What does a binder have to do to hold a surface that is greasy in the middle and charged at the edges? It has to offer the middle oily side chains that fit, and answer the charges around it without burying polar groups that find no partner. That is the problem posed here by the Fe2OG dioxygenase domain-containing protein from Actinomycetes, a member of a family of iron-dependent oxidizing enzymes. The binder is a 64-residue minibinder.

Target sequence: MNTAPVHLASVLTREEAARWAATVLDPTPEVRDSCWRDGPDLTTIGEPVYRNRDRLGYYEERARATNRLLYGLYRDLYDRVASLFEARYGEQVSFVDRLAVPGFHLMRYAEPGTYEGGGWHLDELAWQVPYFVEHAAEVTGILNFTLPLAVPSGGTGMDLVDDQTGGAVHIAYEPGVVLFNEQEVRHRIGRSTTLAHHECRLTLQGHGVRMRGRVLLFW

Starting binder sequence: GLYISKKLHKRLAEFLARMAMEKGMPDKSAELMRLAYELDKINSEKEKEEILNEILKLYKEIMK

Modelled complex:
Amino acid sequence: MNTAPVHLASVLTREEAARWAATVLDPTPEVRDSCWRDGPDLTTIGEPVYRNRDRLGYYEERARATNRLLYGLYRDLYDRVASLFEARYGEQVSFVDRLAVPGFHLMRYAEPGTYEGGGWHLDELAWQVPYFVEHAAEVTGILNFTLPLAVPSGGTGMDLVDDQTGGAVHIAYEPGVVLFNEQEVRHRIGRSTTLAHHECRLTLQGHGVRMRGRVLLFW
Amino acid sequence: GLYISKKLHKRLAEFLARMAMEKGMPDKSAELMRLAYELDKINSEKEKEEILNEILKLYKEIMK
């Protein structure tokens, strides 16, 4: 049995991933206005806990609003991810109103080139949500996942720190293949390489907490 | 399992220790770090639950 710190699981074919990428990249005006937040290096689609660590009441209000839009439009995509973890754990996956559904990172690259990724970090997002802290005795596991939908022509991925060796490891993304781990691992957005103009990196990611025989997925 | 939940609760204690320090409570931060180290040493669910109860008590004090 492989005891590697990360797991890979195919949940979409390459063709399905491409169709979902096209769908997400062509939002309705309401989704564009309410769920997209453009930054200099990264656009987010959805409401992540990491942007709301000091305003979790606001996060819950945003979660309710964005969940209606994103889950309503992308239900089948979310169900594919949920089915993976339902099969793995034998537990039902739930999306709850007060926690934002998993969301998207989008990076656009106007020109061919090599683009550095993000800085090293450790998510710890389960413990930033008071509900999970207050019920910590009932938490039996956590997970973090990324589902690539669009991968630049020269590749992209995630860099992880192997706690046993202290060395960095790069895991290449494949469209439709979920990368997930069941522990908190220091990581960063990996380098992207583009061979053509107007390429992008689009991923669906989120977090999960296993408790009371269910898996709660959120961002 | 016991080893997975110990790691989860150790990370919780470490997270809360940083929060306590940020809020100007170094004595609570130090106690939380002690509890994080205690989690490495224990070998039973009962011991883990006892340490977790101490962690949660400190959490409530920090969040007041």
């Amino acid at each position: 049995m492989n005891t590697a710190p990360v797991h890979l699981a195919s949940v979409l074919t390459r063709e399905e991933a491409a169709r979902w990428a096209a769908t997400v990249l062509d939002p309705t005006p309401e989704v564009r206005d309410s769920c997209w937040r453009d930054g200099p290096d990264l656009t987010t689609i959805g409401e992540p806990v990491y942007r709301n660590r000091d305003r979790l009441g606001y996060y819950e209000e945003r979660a309710r609003a964005t969940n209606r839009l994103l889950y309503g439009l992308y239900r089948d995509l979310y169900d594919r991810v949920a089915s993976l973890f339902e099969a793995r754990y034998g537990e039902q996956v739930s999306f709850v109103d007060r926690l934002a559904v998993p969301g998207f990172h989008l990076m656009r690259y106007a020109e061919p080139g090599t683009y550095e990724g993000g800085g090293w970090h450790l998510d710890e997002l389960a413990w930033q949500v008071p509900y999970f802290v207050e019920h910590a005795a009932e938490v039996t596991g956590i997970l973090n996942f990324t589902l690539p939908l669009a991968v630049p022509s020269g590749g992209t991925g995630m860099d992880l720190v192997d706690d046993q060796t202290g060395g960095a490891v790069h895991i290449a993304y494949e469209p439709g293949v979920v990368l997930f781990n069941e522990q908190e691992v220091r990581h960063r957005i990996g380098r992207s390489t583009t061979l053509a103009h107007h390429e992008c990196r689009l991923t669906l990611q989120g977090h999960g907490v296993r408790m009371r025989g269910r898996v709660l997925l959120f961002w | 399992g016991l080893y997975i939940s110990k790691k989860l609760h150790k990370r919780l204690a470490e997270f809360l220790a940083r929060m306590a320090m940020e809020k100007g409570m170094p004595d609570k931060s130090a106690e939380l770090m002690r509890l994080a180290y205690e989690l490495d040493k224990i070998n039973s669910e009962k011991e883990k639950e006892e340490i977790l109860n101490e962690i949660l008590k400190l959490y409530k004090e920090i969040m007041k």

Where do the two meet? On the target, W127, V133, A136, A137 and I142 supply most of the greasy surface, with the acids E124, E134 and E184 and the base R53 around it. On the binder, helix 1 brings L8, H9, R11, L12, F15 and R18, and helix 3 brings L52, L56 and Y59.

How are changes judged? Each step tries one or two mutations on the parent, the best design so far. Both the structures and their effects on binding are computed estimates, and no experiment has tested them.

My supervisor asks me to check Y59I. In the parent, binder Y59, on helix 3, lies against target V133. Is the Y59I version predicted to be a better binder than the parent?

No, it's predicted to be a poorer one, so the parent stays. I59 loses V133 and only grazes target A136. Binder R11 gains a salt bridge with target E184, yet the prediction still falls. Probably the smaller side chain, with no aromatic ring, covers too little of the greasy surface.

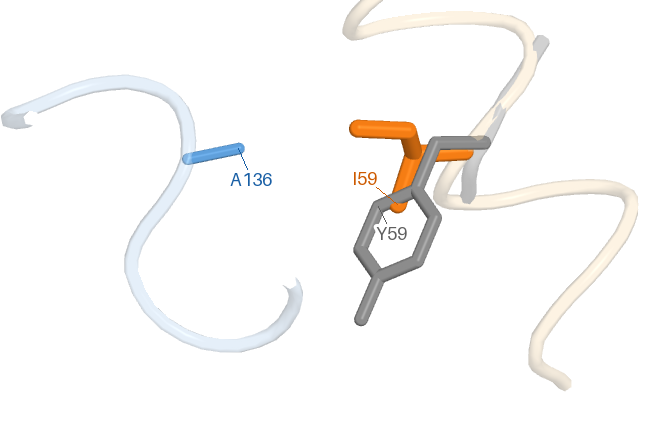
Y59I, with the old side chain in gray, the new one in orange and target residue A136 in blue. The close-ups each come from a single predicted structure, whose polar contacts are dashed; the description keeps to bonds found in a majority of the models.

Binder S5, near the start of helix 1, has no lasting contact with the target. Is the target predicted to be bound less tightly after S5T?

No, more tightly, according to the prediction, and S5T joins the parent. T5 now lightly meets target V139 and T140. The likely reason is modest: threonine carries one more methyl group than serine, which gives it a little more to touch with.

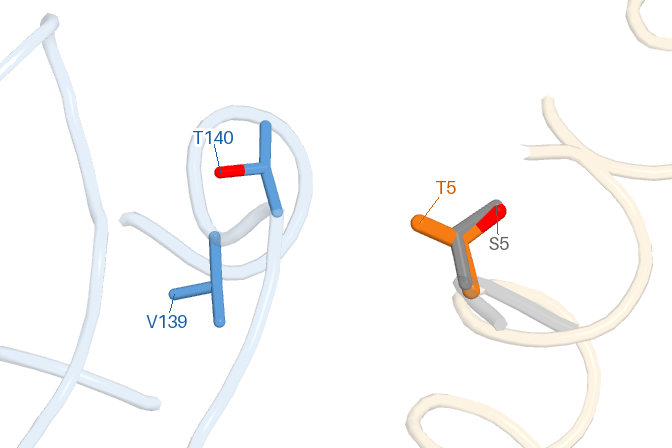
S5T, shown with target residues V139 and T140.

Could you kindly advise me whether L2F and K60R, made together, weaken or strengthen the binder's predicted grip on the target? L2 is at the start of helix 1 and K60 is on helix 3, and neither has a lasting contact with the target.

They strengthen it, by prediction, and both are carried forward. Neither F2 nor R60 gains a lasting contact in this model, so the contacts don't explain the gain. Nor can it be assigned to one mutation rather than the other.

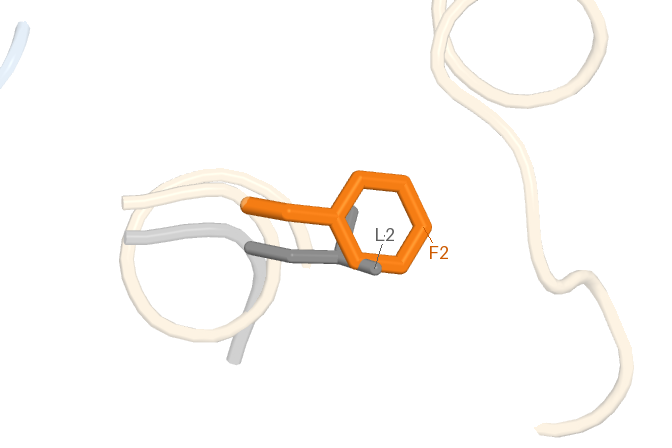
L2F, with no target residue close enough to be drawn.

Binder F15, on helix 1, rests against target E124, W127 and Q128. Is the F15Y version predicted to be a better binder than the parent?

No, the two are predicted to be on par, and the parent keeps F15. Y15 holds on to W127 and Q128 but gives up E124. Tyrosine keeps the aromatic ring and adds a hydroxyl, which seems neither to help nor to hurt here.

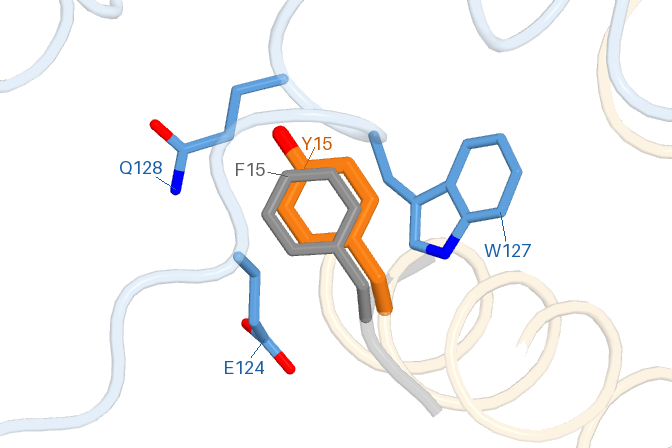
F15Y, shown with target residues E124, W127 and Q128.

Binder L52, on helix 3, covers target A136 and A137. Is the target predicted to be bound less tightly after L52I?

Yes, less tightly, the model suggests, so L52 stays. I52 keeps A137 but loses A136, though binder H9 now rests against that residue. Isoleucine is as greasy as leucine and the same size, so the difference probably lies in its shape, which is branched closer to the backbone.

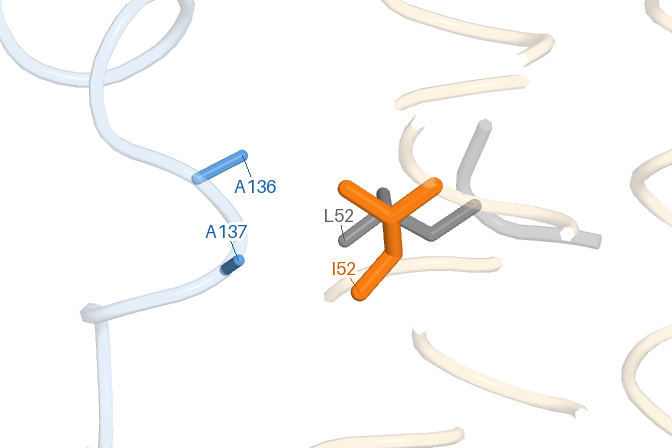
L52I, shown with target residues A136 and A137.

Back at position 15, where the parent's F15 touches target E124, W127 and Q128, does F15T weaken or strengthen the predicted grip?

Neither: the predicted grip is essentially unchanged, and the parent stays as it is. T15 makes a hydrogen bond to E124 and still touches W127, but it loses Q128. Perhaps the new polar contact makes up for the smaller greasy surface.

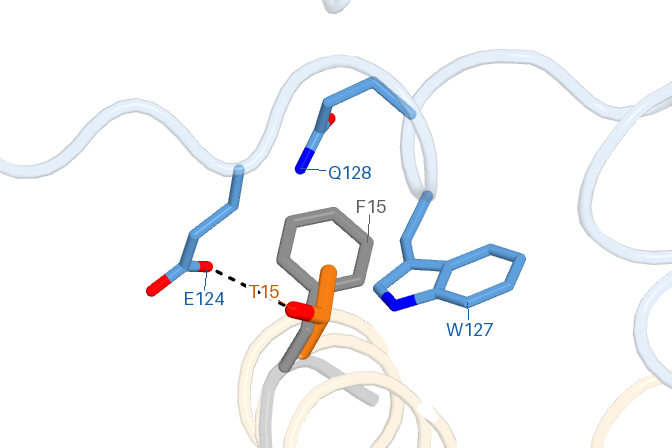
F15T, shown with target residues E124, W127 and Q128.

The next step pairs F15V with Y59R. The parent's F15 meets target E124, W127 and Q128, and its Y59 lies against target V133. Is the double mutant predicted to be a better binder than the parent?

No, it's predicted to be a much poorer one, and neither mutation is kept. V15 still reaches E124 and W127, R59 still reaches V133, and binder R11 even gains contacts with E124 and W127, including a salt bridge with E124. The contacts therefore don't account for so large a drop. The two mutations were made together, so neither can be blamed alone.

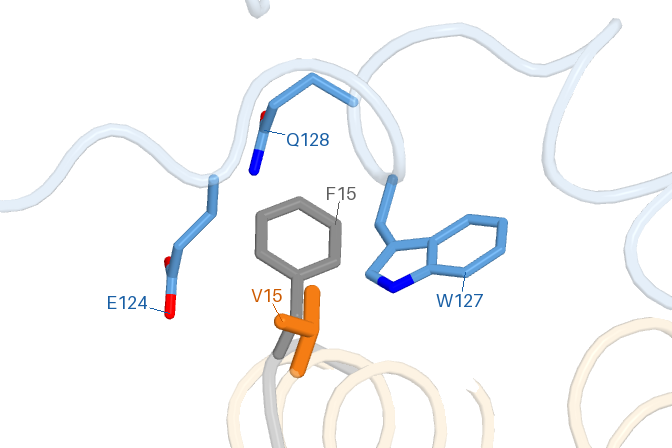
F15V, shown with target residues E124, W127 and Q128.

Is the target predicted to be bound less tightly after L8Q and Y59W together? In the parent, binder L8 on helix 1 sits against target G141 and I142, and Y59 against V133.

Yes, less tightly, by prediction, and the parent is unchanged. W59 reaches more of the target, touching P130, V133 and E134. Q8 shifts to V139, T140 and G141 and leaves I142. The salt bridge to E124 passes from binder R18 to R11. One possible reason is that a polar amide suits this greasy patch poorly, but the pairing leaves that unproven.

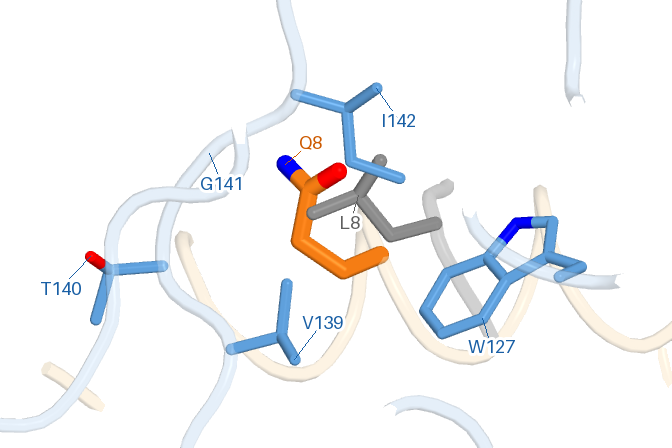
L8Q, shown with target residues W127, V139, T140, G141 and I142.

Binder R18, on helix 1, forms a salt bridge with target E124. Does R18K weaken or strengthen the predicted grip?

Neither, as far as the model can tell, and the parent keeps R18. K18 forms the same salt bridge with E124. Both side chains are positively charged, which is probably what counts here.

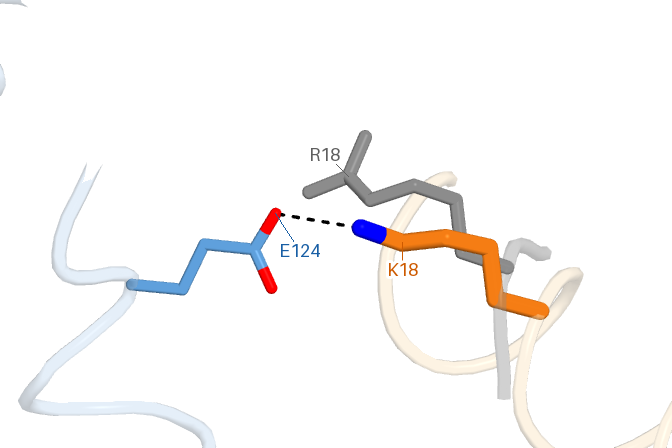
R18K, shown with target residue E124.

Binder E14, on helix 1, has no lasting contact with the target. Is the E14K version predicted to be a better binder than the parent?

Yes, it's the better binder by prediction, and K14 is carried forward. K14 forms a salt bridge with target E184. Binder L8 now also touches V139 and T140, and R11 touches E124, while R18 loses its salt bridge with E124. The likely reason is charge: a negative side chain near an acidic part of the target gives way to a positive one.

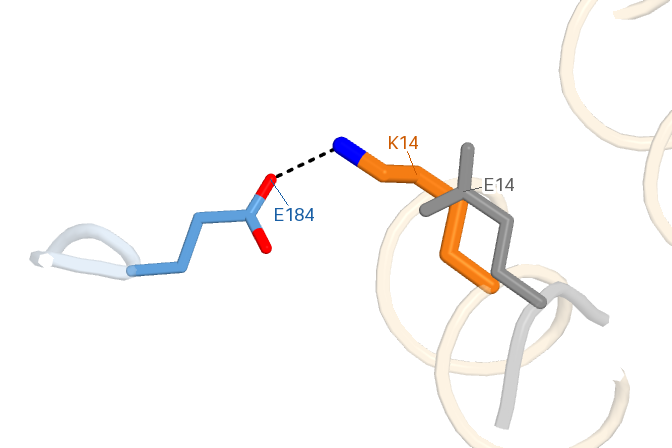
E14K, shown with target residue E184.

Two helix 1 residues change next, in L12A and E22D. The parent's L12 lies against target W127 and V133, and its E22 forms a salt bridge with target R53. Is the target predicted to be bound less tightly?

Yes, far less tightly, the prediction says, so both originals stay. The model can no longer place either new residue with confidence, so their contacts can't be read. Alanine offers much less greasy surface than leucine, which may be part of the cause. Aspartate keeps the charge on a shorter side chain, and its share of the loss is unknown.

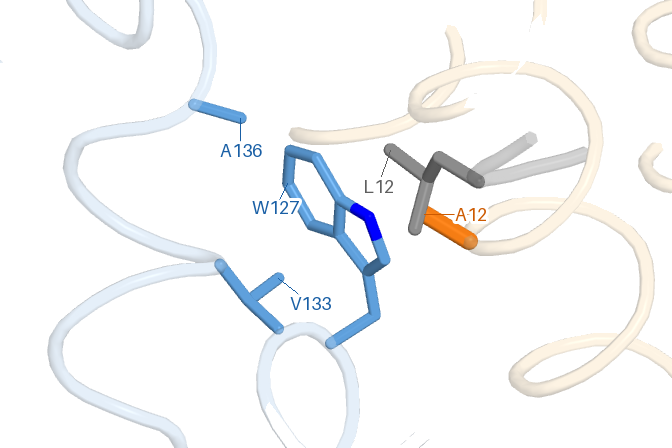
L12A, shown with target residues W127, V133 and A136.

Now I4Q and R11Q are made together. The parent's I4 only brushes target T140. Its R11 does much more, touching E124, Q183 and E184, with a salt bridge to E124 and a hydrogen bond to the backbone of E182. Do the mutations weaken or strengthen the predicted grip?

They weaken it, by prediction, and the parent stands. Q4 has no lasting contact, and Q11 keeps only faint ones with W127 and E184. Binder K14 loses its salt bridge with E184, while K7 gains a hydrogen bond to Q183 and R18 regains its salt bridge with E124. Glutamine has no charge to offer the acids, a likely factor, though I4Q may contribute.

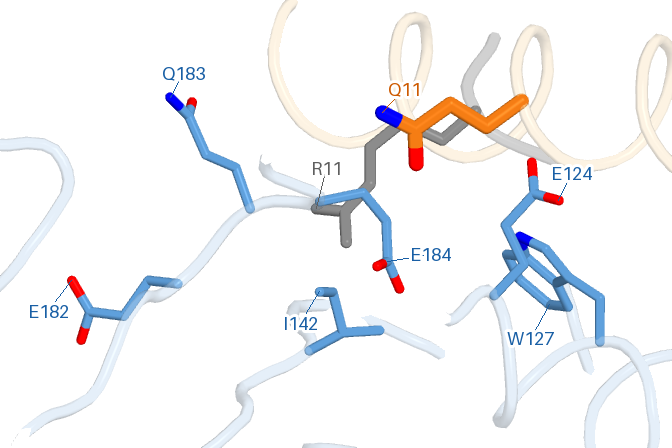
R11Q, made alongside I4Q, shown with target residues E124, W127, I142, E182, Q183 and E184.

What if R11Q comes with E31M instead? R11 has the same rich set of contacts with target E124, E182, Q183 and E184, while binder E31, on helix 2, has none that last. Is this version predicted to be a better binder than the parent?

No, it's predicted to be a poorer one, and the parent is kept. Q11 is again left with faint contacts to W127 and E184, and M31 gains none. K14 loses E184, L8 loses V139 and T140, and R18 regains E124. R11Q has now been in two losing pairs, which makes it the likelier cause, but it has not been tested alone.

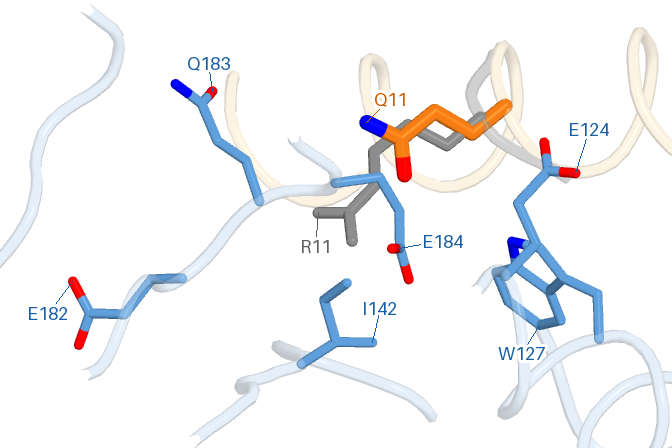
R11Q, made alongside E31M, shown with target residues E124, W127, I142, E182, Q183 and E184.

In the parent, binder L8 touches target V139, T140, G141 and I142. Is the target predicted to be bound less tightly after L8H?

Yes, far less tightly, by prediction, so L8 stays. H8 keeps only I142, and binder R11 loses its contacts with E124 and the backbone of E182. This mutation is made alone, so the loss is its own. Histidine is more polar than leucine and probably suits this greasy spot less well.

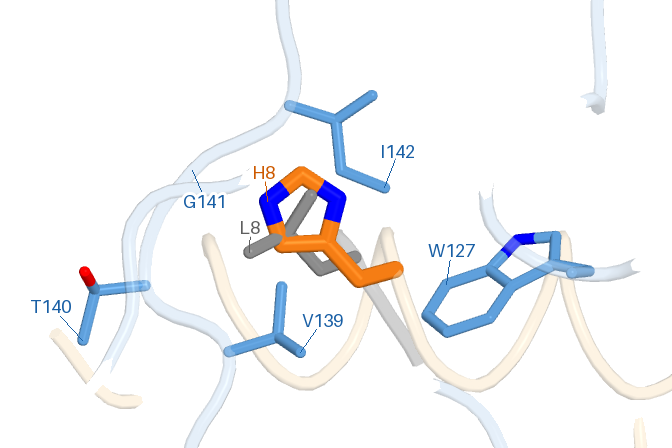
L8H, shown with target residues W127, V139, T140, G141 and I142.

Binder L56, on helix 3, lies against target V133. Does L56M weaken or strengthen the predicted grip?

It weakens it, the model predicts, and the parent keeps L56. M56 still touches V133, but nearby Y59 loses its contact with target E134, and R60 loses a salt bridge with the same residue. Methionine is greasy too, so the harm may come through these neighbors.

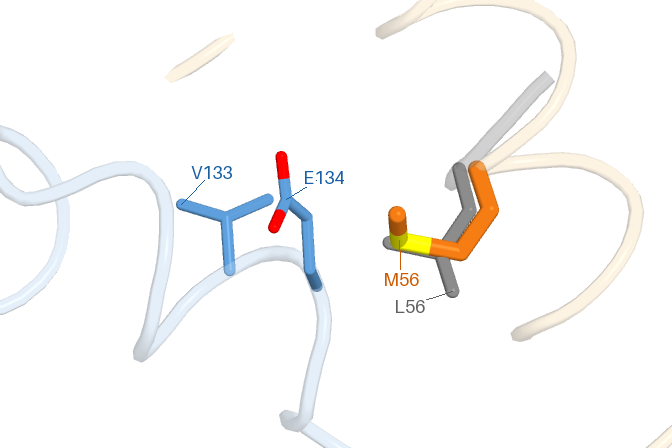
L56M, shown with target residues V133 and E134.

Which design is best overall? It is the parent that carries L2F, S5T, E14K and K60R, and it is predicted to bind far better than the starting design.

Final binder sequence: GFYITKKLHKRLAKFLARMAMEKGMPDKSAELMRLAYELDKINSEKEKEEILNEILKLYREIMK

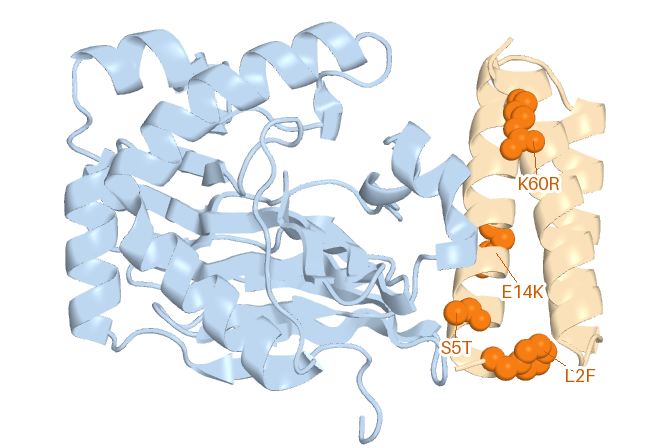
The whole final complex, with the target in pale blue, the binder in pale orange and the side chains that differ from the start as orange spheres.

So what does this target want from a binder? The predictions favor a greasy core made by L8, L12, L52 and L56. At 8, histidine alone is costly and glutamine sits in a losing pair. At 52 and 56, even the greasy swaps to isoleucine and methionine lose ground. At 12, alanine appears only in a badly losing pair, so the case for leucine is strong but not isolated.

Which positions need an aromatic ring? Y59 looks worth keeping: isoleucine is worse alone, and arginine and tryptophan appear only in losing pairs. Position 15 is more forgiving, since phenylalanine, tyrosine and threonine come out level, while valine is known only from a losing pair.

Where does charge belong? Positive side chains suit the acids at the edge. K14, facing E184, has the clearest support. R11, which reaches E124 and E182 to E184, is probably valuable too, though it was only ever replaced in pairs. At 18, arginine and lysine do equally well. R60 pairs with E134 in the final model, but its gain came jointly with L2F. E22 answers the target's one base here, R53, and its own worth is untested, as is that of H9, which hydrogen-bonds to the backbone of A136.

What is best avoided? The predictions argue against polar side chains at position 8, a negative charge at position 14, and the assumption that one greasy residue can stand in for another. Small changes at the edge can still pay, as S5T suggests, and a mutation that adds contacts is not always predicted to bind better.